# Substitutions in a nanobody designed against dynein light chain 1

The target was cytoplasmic dynein light chain 1 from Dikarya, a small subunit of the dynein motor. The site comprised several strands and adjoining loops, together with part of the N-terminal region, and presented a mixture of aromatic, aliphatic and charged side chains. Every structure here was a computer model of target and binder, and every binding outcome a prediction rather than a measurement.

Target sequence: MSDENKSTPIVKASDITDKLKEDILTISKDALDKYQLERDIAGTVKKQLDVKYGNTWHVIVGKNFGSYVTHEKGHFVYFYIGPLAFLVFKTA

Starting nanobody: QVQLQESGGGLVQAGESLRLSCAASGGTSGIASMGWFRQAPGKEREFVASIFVSTGSTYAMDFVKGRFTISRDNSKNTLYLQMNSLKPEDTAVYYCAADKVYMSGGRVQIAFYWGQGTQVTVSS

Co-folded model of the target and the binder:
Amino acid sequence: MSDENKSTPIVKASDITDKLKEDILTISKDALDKYQLERDIAGTVKKQLDVKYGNTWHVIVGKNFGSYVTHEKGHFVYFYIGPLAFLVFKTA
Amino acid sequence: QVQLQESGGGLVQAGESLRLSCAASGGTSGIASMGWFRQAPGKEREFVASIFVSTGSTYAMDFVKGRFTISRDNSKNTLYLQMNSLKPEDTAVYYCAADKVYMSGGRVQIAFYWGQGTQVTVSS
């Protein structure tokens, strides 16, 4: 289990309901327990959100990245768990 | 545009200490976190430690826990890395880094900024 899994998530920016945010954080923590590769972590989070909340979710996981995205209102969160940044958002 | 300038690198003997500094300037509002990365010759850049601006919480990788301490002076917008009990394996260029979040309507930009790096060399 990597050190990333032991850290409390820290939300940096959001436009999201509390319920959806907490679900995304929980799904993301679980993904860190199961997968080592950033690609696989992002994939399982995206797939679970697509199933539970409908298409189309996008997930980026990494220690350093730039981004420029547009998201559906109420469906955006950017947070860290340990050294890993998670950018999670939905488009129509 | 955020500018990051590291200082404090140099040549030291194994077991000694060194403190790195990183001065941030140029639109520092909206910085979400700051941190240190390092890159040894022939290796990929690796994360060392970070501090979250809103909470002051810190995180450091296991390979430096107990030896390196990250801190930030909010009044000076300066990030520090106190490196104790240095080992030859710590030899690397150390980079200060910061991420900044811009939000406007439904548009989000995440900009990741790097300093120029400061060399740390630990001789046996």

Residues were numbered sequentially along each chain, without an antibody numbering scheme. Each mutant was made from, and compared with, the running best, initially the starting nanobody.

## 1. A32Y

The CDR1 mutant A32Y was predicted to bind the target far worse than the running best. A32 had packed against target K12 and hydrogen-bonded to it through the backbone. The mutant could not be placed reliably, perhaps because a tyrosine ring was too bulky for this position.

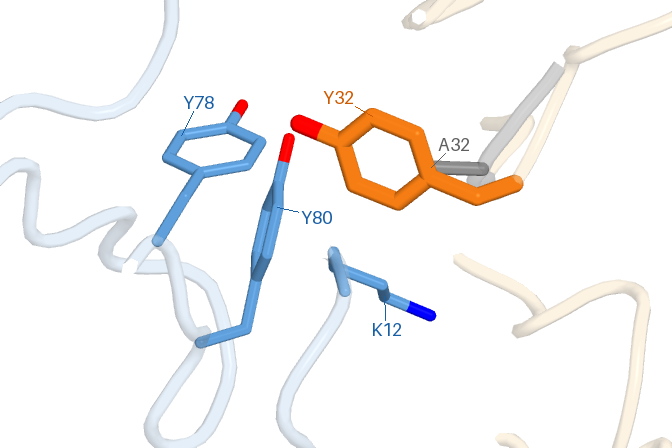
A32Y overlaid on the earlier pose near target K12, Y78 and Y80, with the old side chain gray, the new one orange and target residues blue. Only one of the repeated predictions is pictured each time, with dashes for its possible hydrogen bonds; some don't hold up in repeat predictions, and the text doesn't count them.

## 2. A32V

Predicted affinity improved after A32V, and this mutant became the running best. Valine still packed against target K12, although the backbone hydrogen bond was absent. Elsewhere, binder S33 gained a hydrogen bond to K12, and binder M61 and D99 gained packing against target P83 and Y78, respectively. A modest increase in bulk may have seated the loop better.

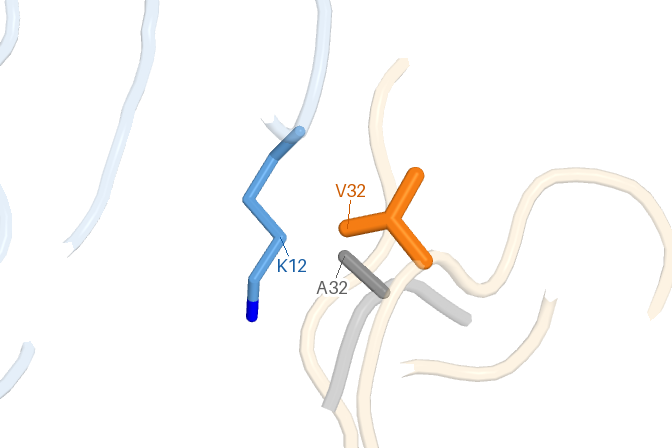
A32V beside target K12.

## 3. Y59Q

Between the running best and its CDR2 mutant Y59Q, the running best was by far the better predicted binder. Y59 had hydrogen-bonded to the backbone of target E4 and packed against E4, G82 and P83. No dependable pose emerged with glutamine, which can form hydrogen bonds but lacks the ring's broad packing surface.

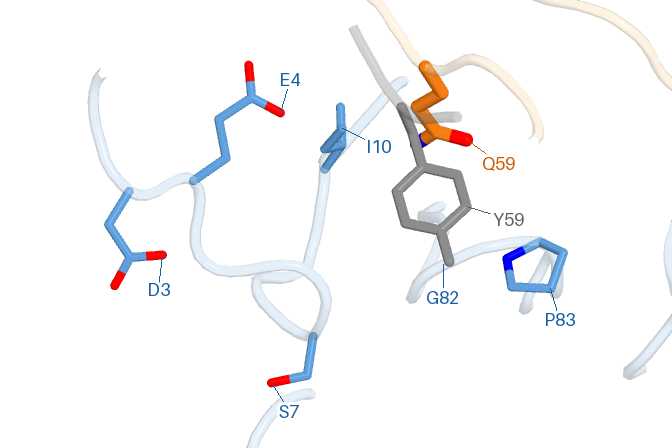
Y59Q with target D3, E4, S7, I10, G82 and P83.

## 4. D99F

When D99F was introduced into CDR3, predicted binding weakened sharply. D99 had hydrogen-bonded to target Y78 and Y80 while packing against Y78. Phenylalanine has no polar group to offer those hydroxyls, which may explain why the modelled complex became uncertain.

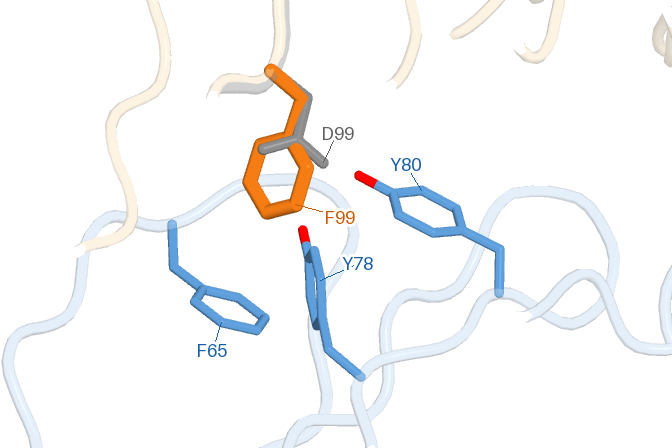
D99F overlaid on the earlier pose near target F65, Y78 and Y80.

## 5. F52R

Placing F52R in CDR2 brought a large loss of predicted binding. F52 had packed against target I10 and K12, whereas the mutant had no trustworthy pose. A long, positively charged side chain probably sat poorly beside the lysine.

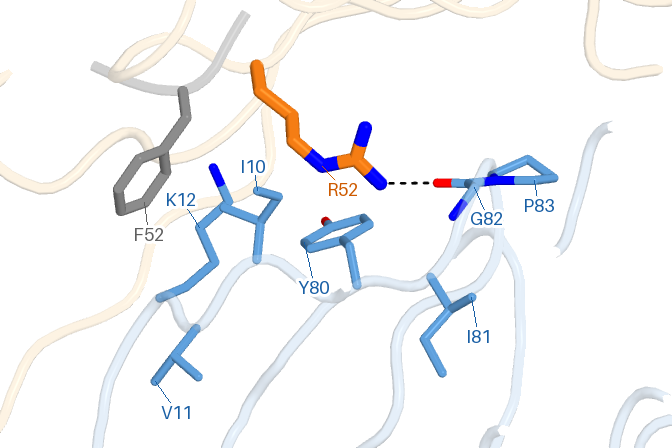
F52R with target I10, K12 and Y80.

## 6. D99Y

D99Y registered a steep fall in predicted affinity. Its binding geometry was unresolved, so nothing showed that tyrosine could inherit the aspartate's hydrogen bonds to target Y78 and Y80. Adding a hydroxyl to the ring was evidently no substitute for a compact carboxylate.

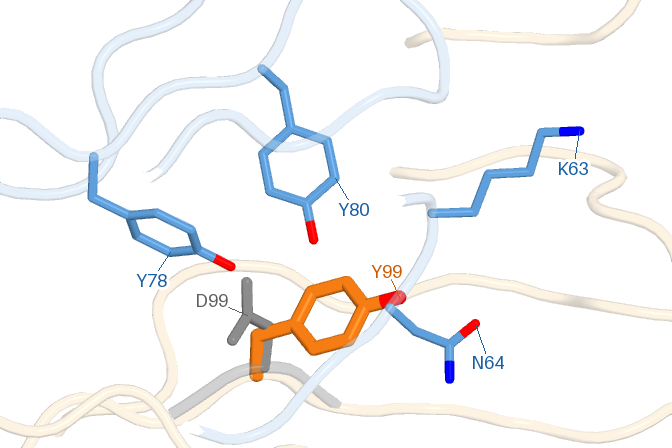
D99Y overlaid on the earlier pose near target Y78 and Y80.

## 7. F52D

The F52D mutant was predicted to bind far better than the running best and replaced it. Aspartate kept the phenylalanine's packing against target I10 and turned the contact with K12 into a salt bridge. This charge pairing apparently outweighed the loss of binder S33's hydrogen bond to K12 and binder D62's packing against target D3.

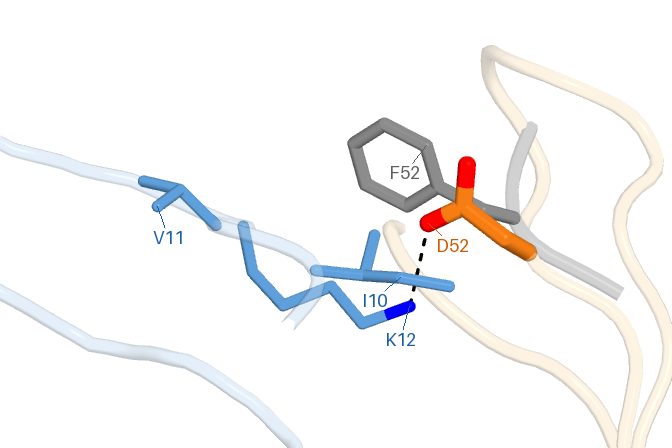
F52D with target I10, V11 and K12.

## 8. D52E

Modelled affinity dropped greatly after D52E. Glutamate still packed against target I10, but the salt bridge with K12 disappeared. Since the charge was unchanged, the extra methylene probably put the carboxylate out of position.

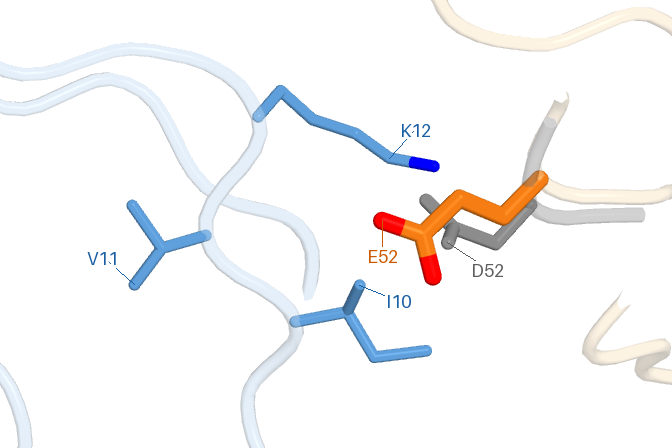
D52E with target I10, V11 and K12.

## 9. D99T

Of the running best and the D99T mutant, the mutant was much the weaker predicted binder. It could not be positioned with any certainty. Threonine is small and polar, but its neutral hydroxyl seemed unable to replace the carboxylate that engaged target Y78 and Y80.

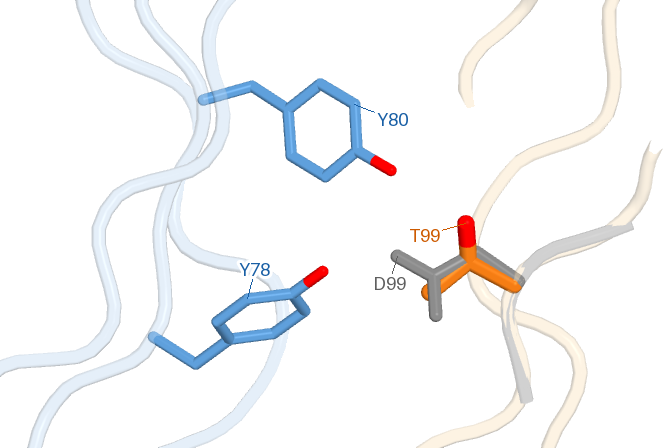
D99T overlaid on the earlier pose near target Y78 and Y80.

## 10. D99G

With D99G introduced, computed binding was severely weakened. Glycine removed the side chain that bonded to target Y78 and Y80, and no reliable complex was found. Because glycine adds no bulk, crowding alone could not explain the sensitivity of this position.

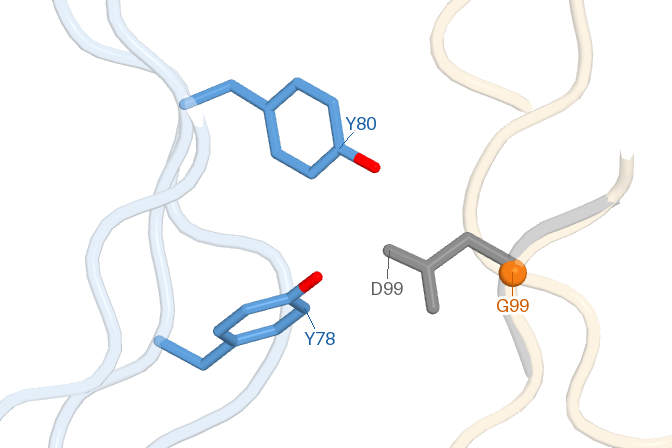
D99G overlaid on the earlier pose near target Y78 and Y80.

## 11. D99F

Taking on D99F, now in the presence of D52, again cost the binder much of its predicted affinity. The pose was once more uncertain, suggesting that the salt bridge to target K12 could not compensate for losing the hydrogen bonds to Y78 and Y80.

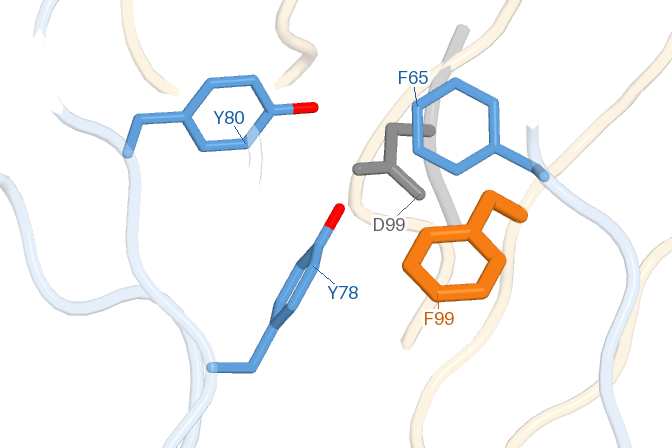
D99F with target F65, Y78 and Y80.

## 12. G106H

The CDR3 substitution G106H raised predicted affinity and was carried forward. Glycine had made only a backbone-to-backbone hydrogen bond with target H71. Histidine kept that bond and added packing against H71 and K73, while binder I110 gained packing against target S67. The side chain probably helped by covering loop surface that glycine had left bare.

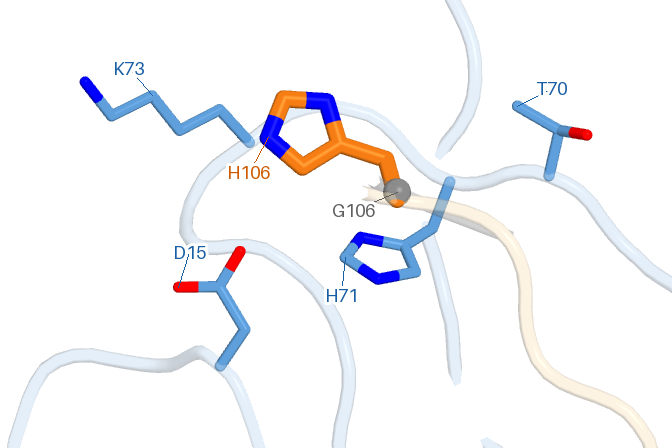
G106H with target D15, T70, H71 and K73.

## 13. I110L

The CDR3 mutant I110L was predicted to bind about as well as the running best and was not retained. Leucine preserved the backbone hydrogen bond with target S67 and the packing against F65, Y78 and L87, losing only the packing against S67. This largely hydrophobic patch appeared to accept either isomer.

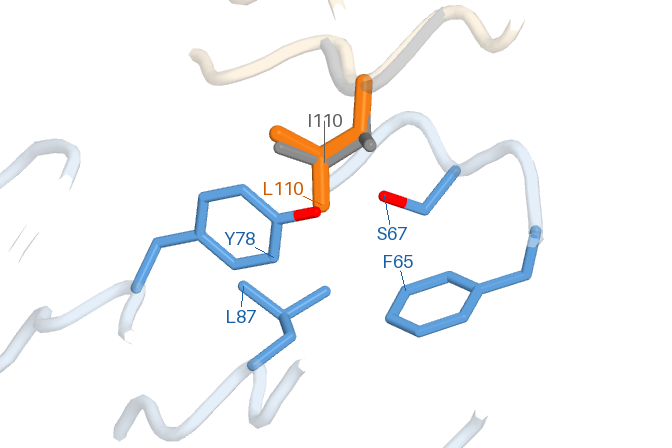
I110L with target F65, S67, Y78 and L87.

## 14. D99S

Predicted affinity was greatly reduced after D99S, and the mutant lacked a credible pose. Like threonine, serine offered a short, neutral hydroxyl in place of the carboxylate. Every replacement tried had removed that group, supporting the inference that target Y78 and Y80 needed it as a hydrogen-bond acceptor.

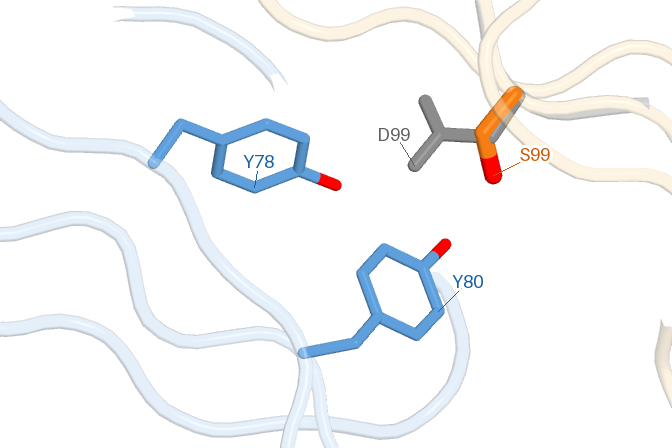
D99S overlaid on the earlier pose near target Y78 and Y80.

## 15. M103R

Neither the running best nor its CDR3 mutant M103R was clearly the better predicted binder, so methionine stayed. Both side chains packed against target F76, and arginine added a hydrogen bond to the backbone of target S14. That bond may have gained little over the ones arginine would otherwise make with water.

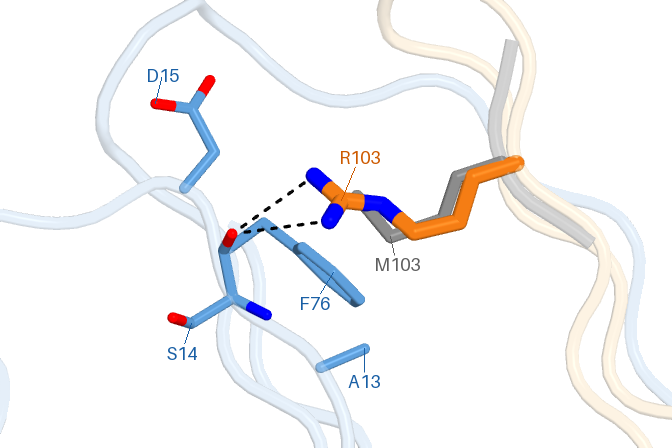
M103R with target A13, S14, D15 and F76.

## 16. H106Y

Introducing H106Y left predicted binding essentially unchanged, and histidine was kept. Tyrosine reproduced both the backbone hydrogen bond with target H71 and the packing against H71 and K73. The larger ring brought no new partners.

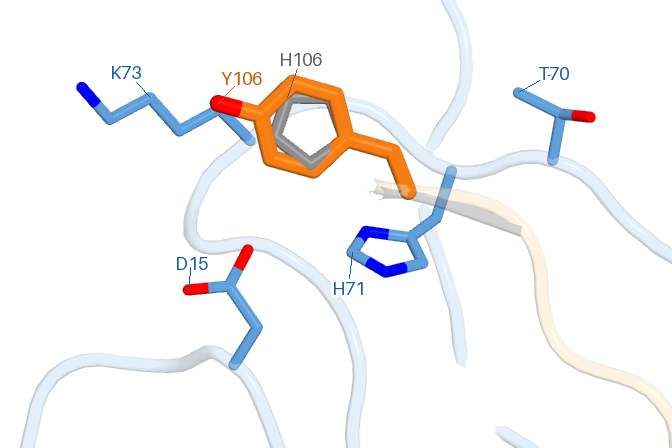
H106Y with target D15, T70, H71 and K73.

## 17. Y59A

Adopting Y59A led to a loss of predicted binding. In the running best, Y59 packed against target D3, G82 and P83; alanine no longer reached D3. A new salt bridge between binder K65 and target D3 did not make up the difference. Both substitutions here pointed to the value of the ring, although the contacts did not explain why glutamine had fared worse.

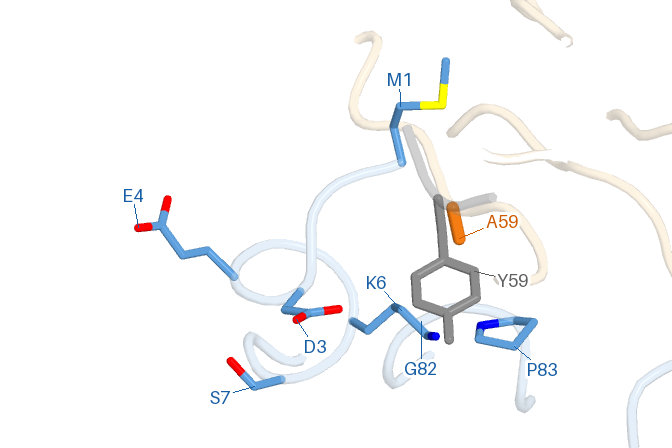
Y59A with target D3, E4, G82 and P83.

## 18. D52N

D52N showed a decline in predicted affinity. Asparagine kept the packing against target I10 but could not form the salt bridge with K12, and binder I110 lost its packing against target S67. Since asparagine closely matches aspartate in size, the result implicated charge, while the larger loss with glutamate implicated length.

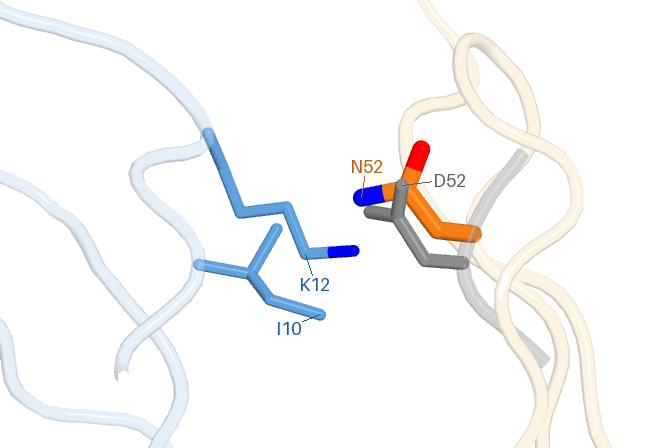
D52N with target I10 and K12.

## 19. H106K

The H106K mutant was predicted to be about as good a binder as the running best, which remained unchanged. Lysine maintained the backbone hydrogen bond with target H71 and the packing against H71 and K73, and binder K65 gained a salt bridge with target D3. Position 106 thus seemed to need packing surface more than a ring or a particular charge.

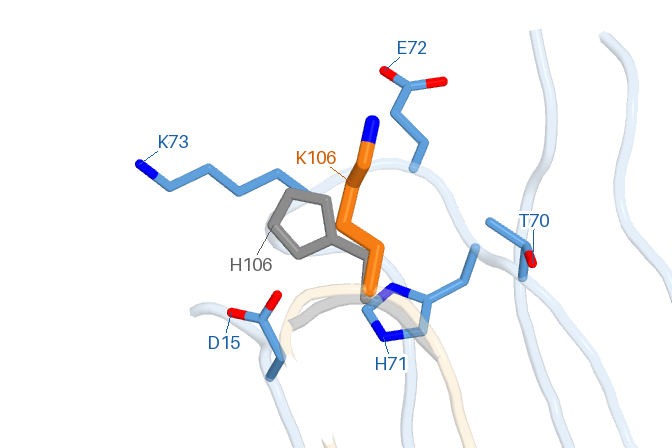
H106K with target D15, H71, E72 and K73.

## The resulting design

The overall best design carried A32V, F52D and G106H. It was predicted to bind far better than the starting nanobody, and its interface was modelled with confidence.

Final sequence: QVQLQESGGGLVQAGESLRLSCAASGGTSGIVSMGWFRQAPGKEREFVASIDVSTGSTYAMDFVKGRFTISRDNSKNTLYLQMNSLKPEDTAVYYCAADKVYMSGHRVQIAFYWGQGTQVTVSS

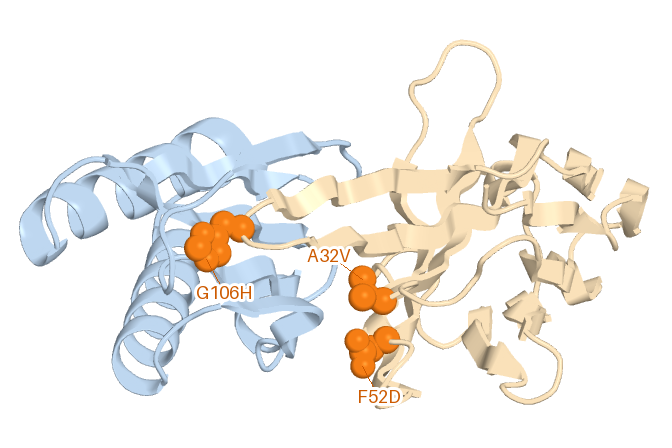
The whole final complex, with the target pale blue, the binder pale orange and side chains that differ from the start as orange spheres.

## What the predictions favored

The predictions favored aspartate at two binder positions: 99, hydrogen-bonded to target Y78 and Y80, and 52, paired with target K12. Around these, they favored a small hydrophobic valine at binder position 32, also against K12, and tyrosine at 59, spanning target D3, G82 and P83.

Binder CDR3 residues 106, 108 and 110 made backbone hydrogen bonds with target H71, V69 and S67, respectively, and the side chains tested in this part of the loop allowed more freedom. Histidine, tyrosine and lysine served comparably at 106, as did isoleucine and leucine at 110, and methionine and arginine at 103, against target F76.

The predictions argued against leaving glycine at binder position 106, placing a bulky ring at 32, or removing the ring at 59. They also disfavored a longer, neutral or positive side chain at 52, and every tested replacement of the aspartate at 99.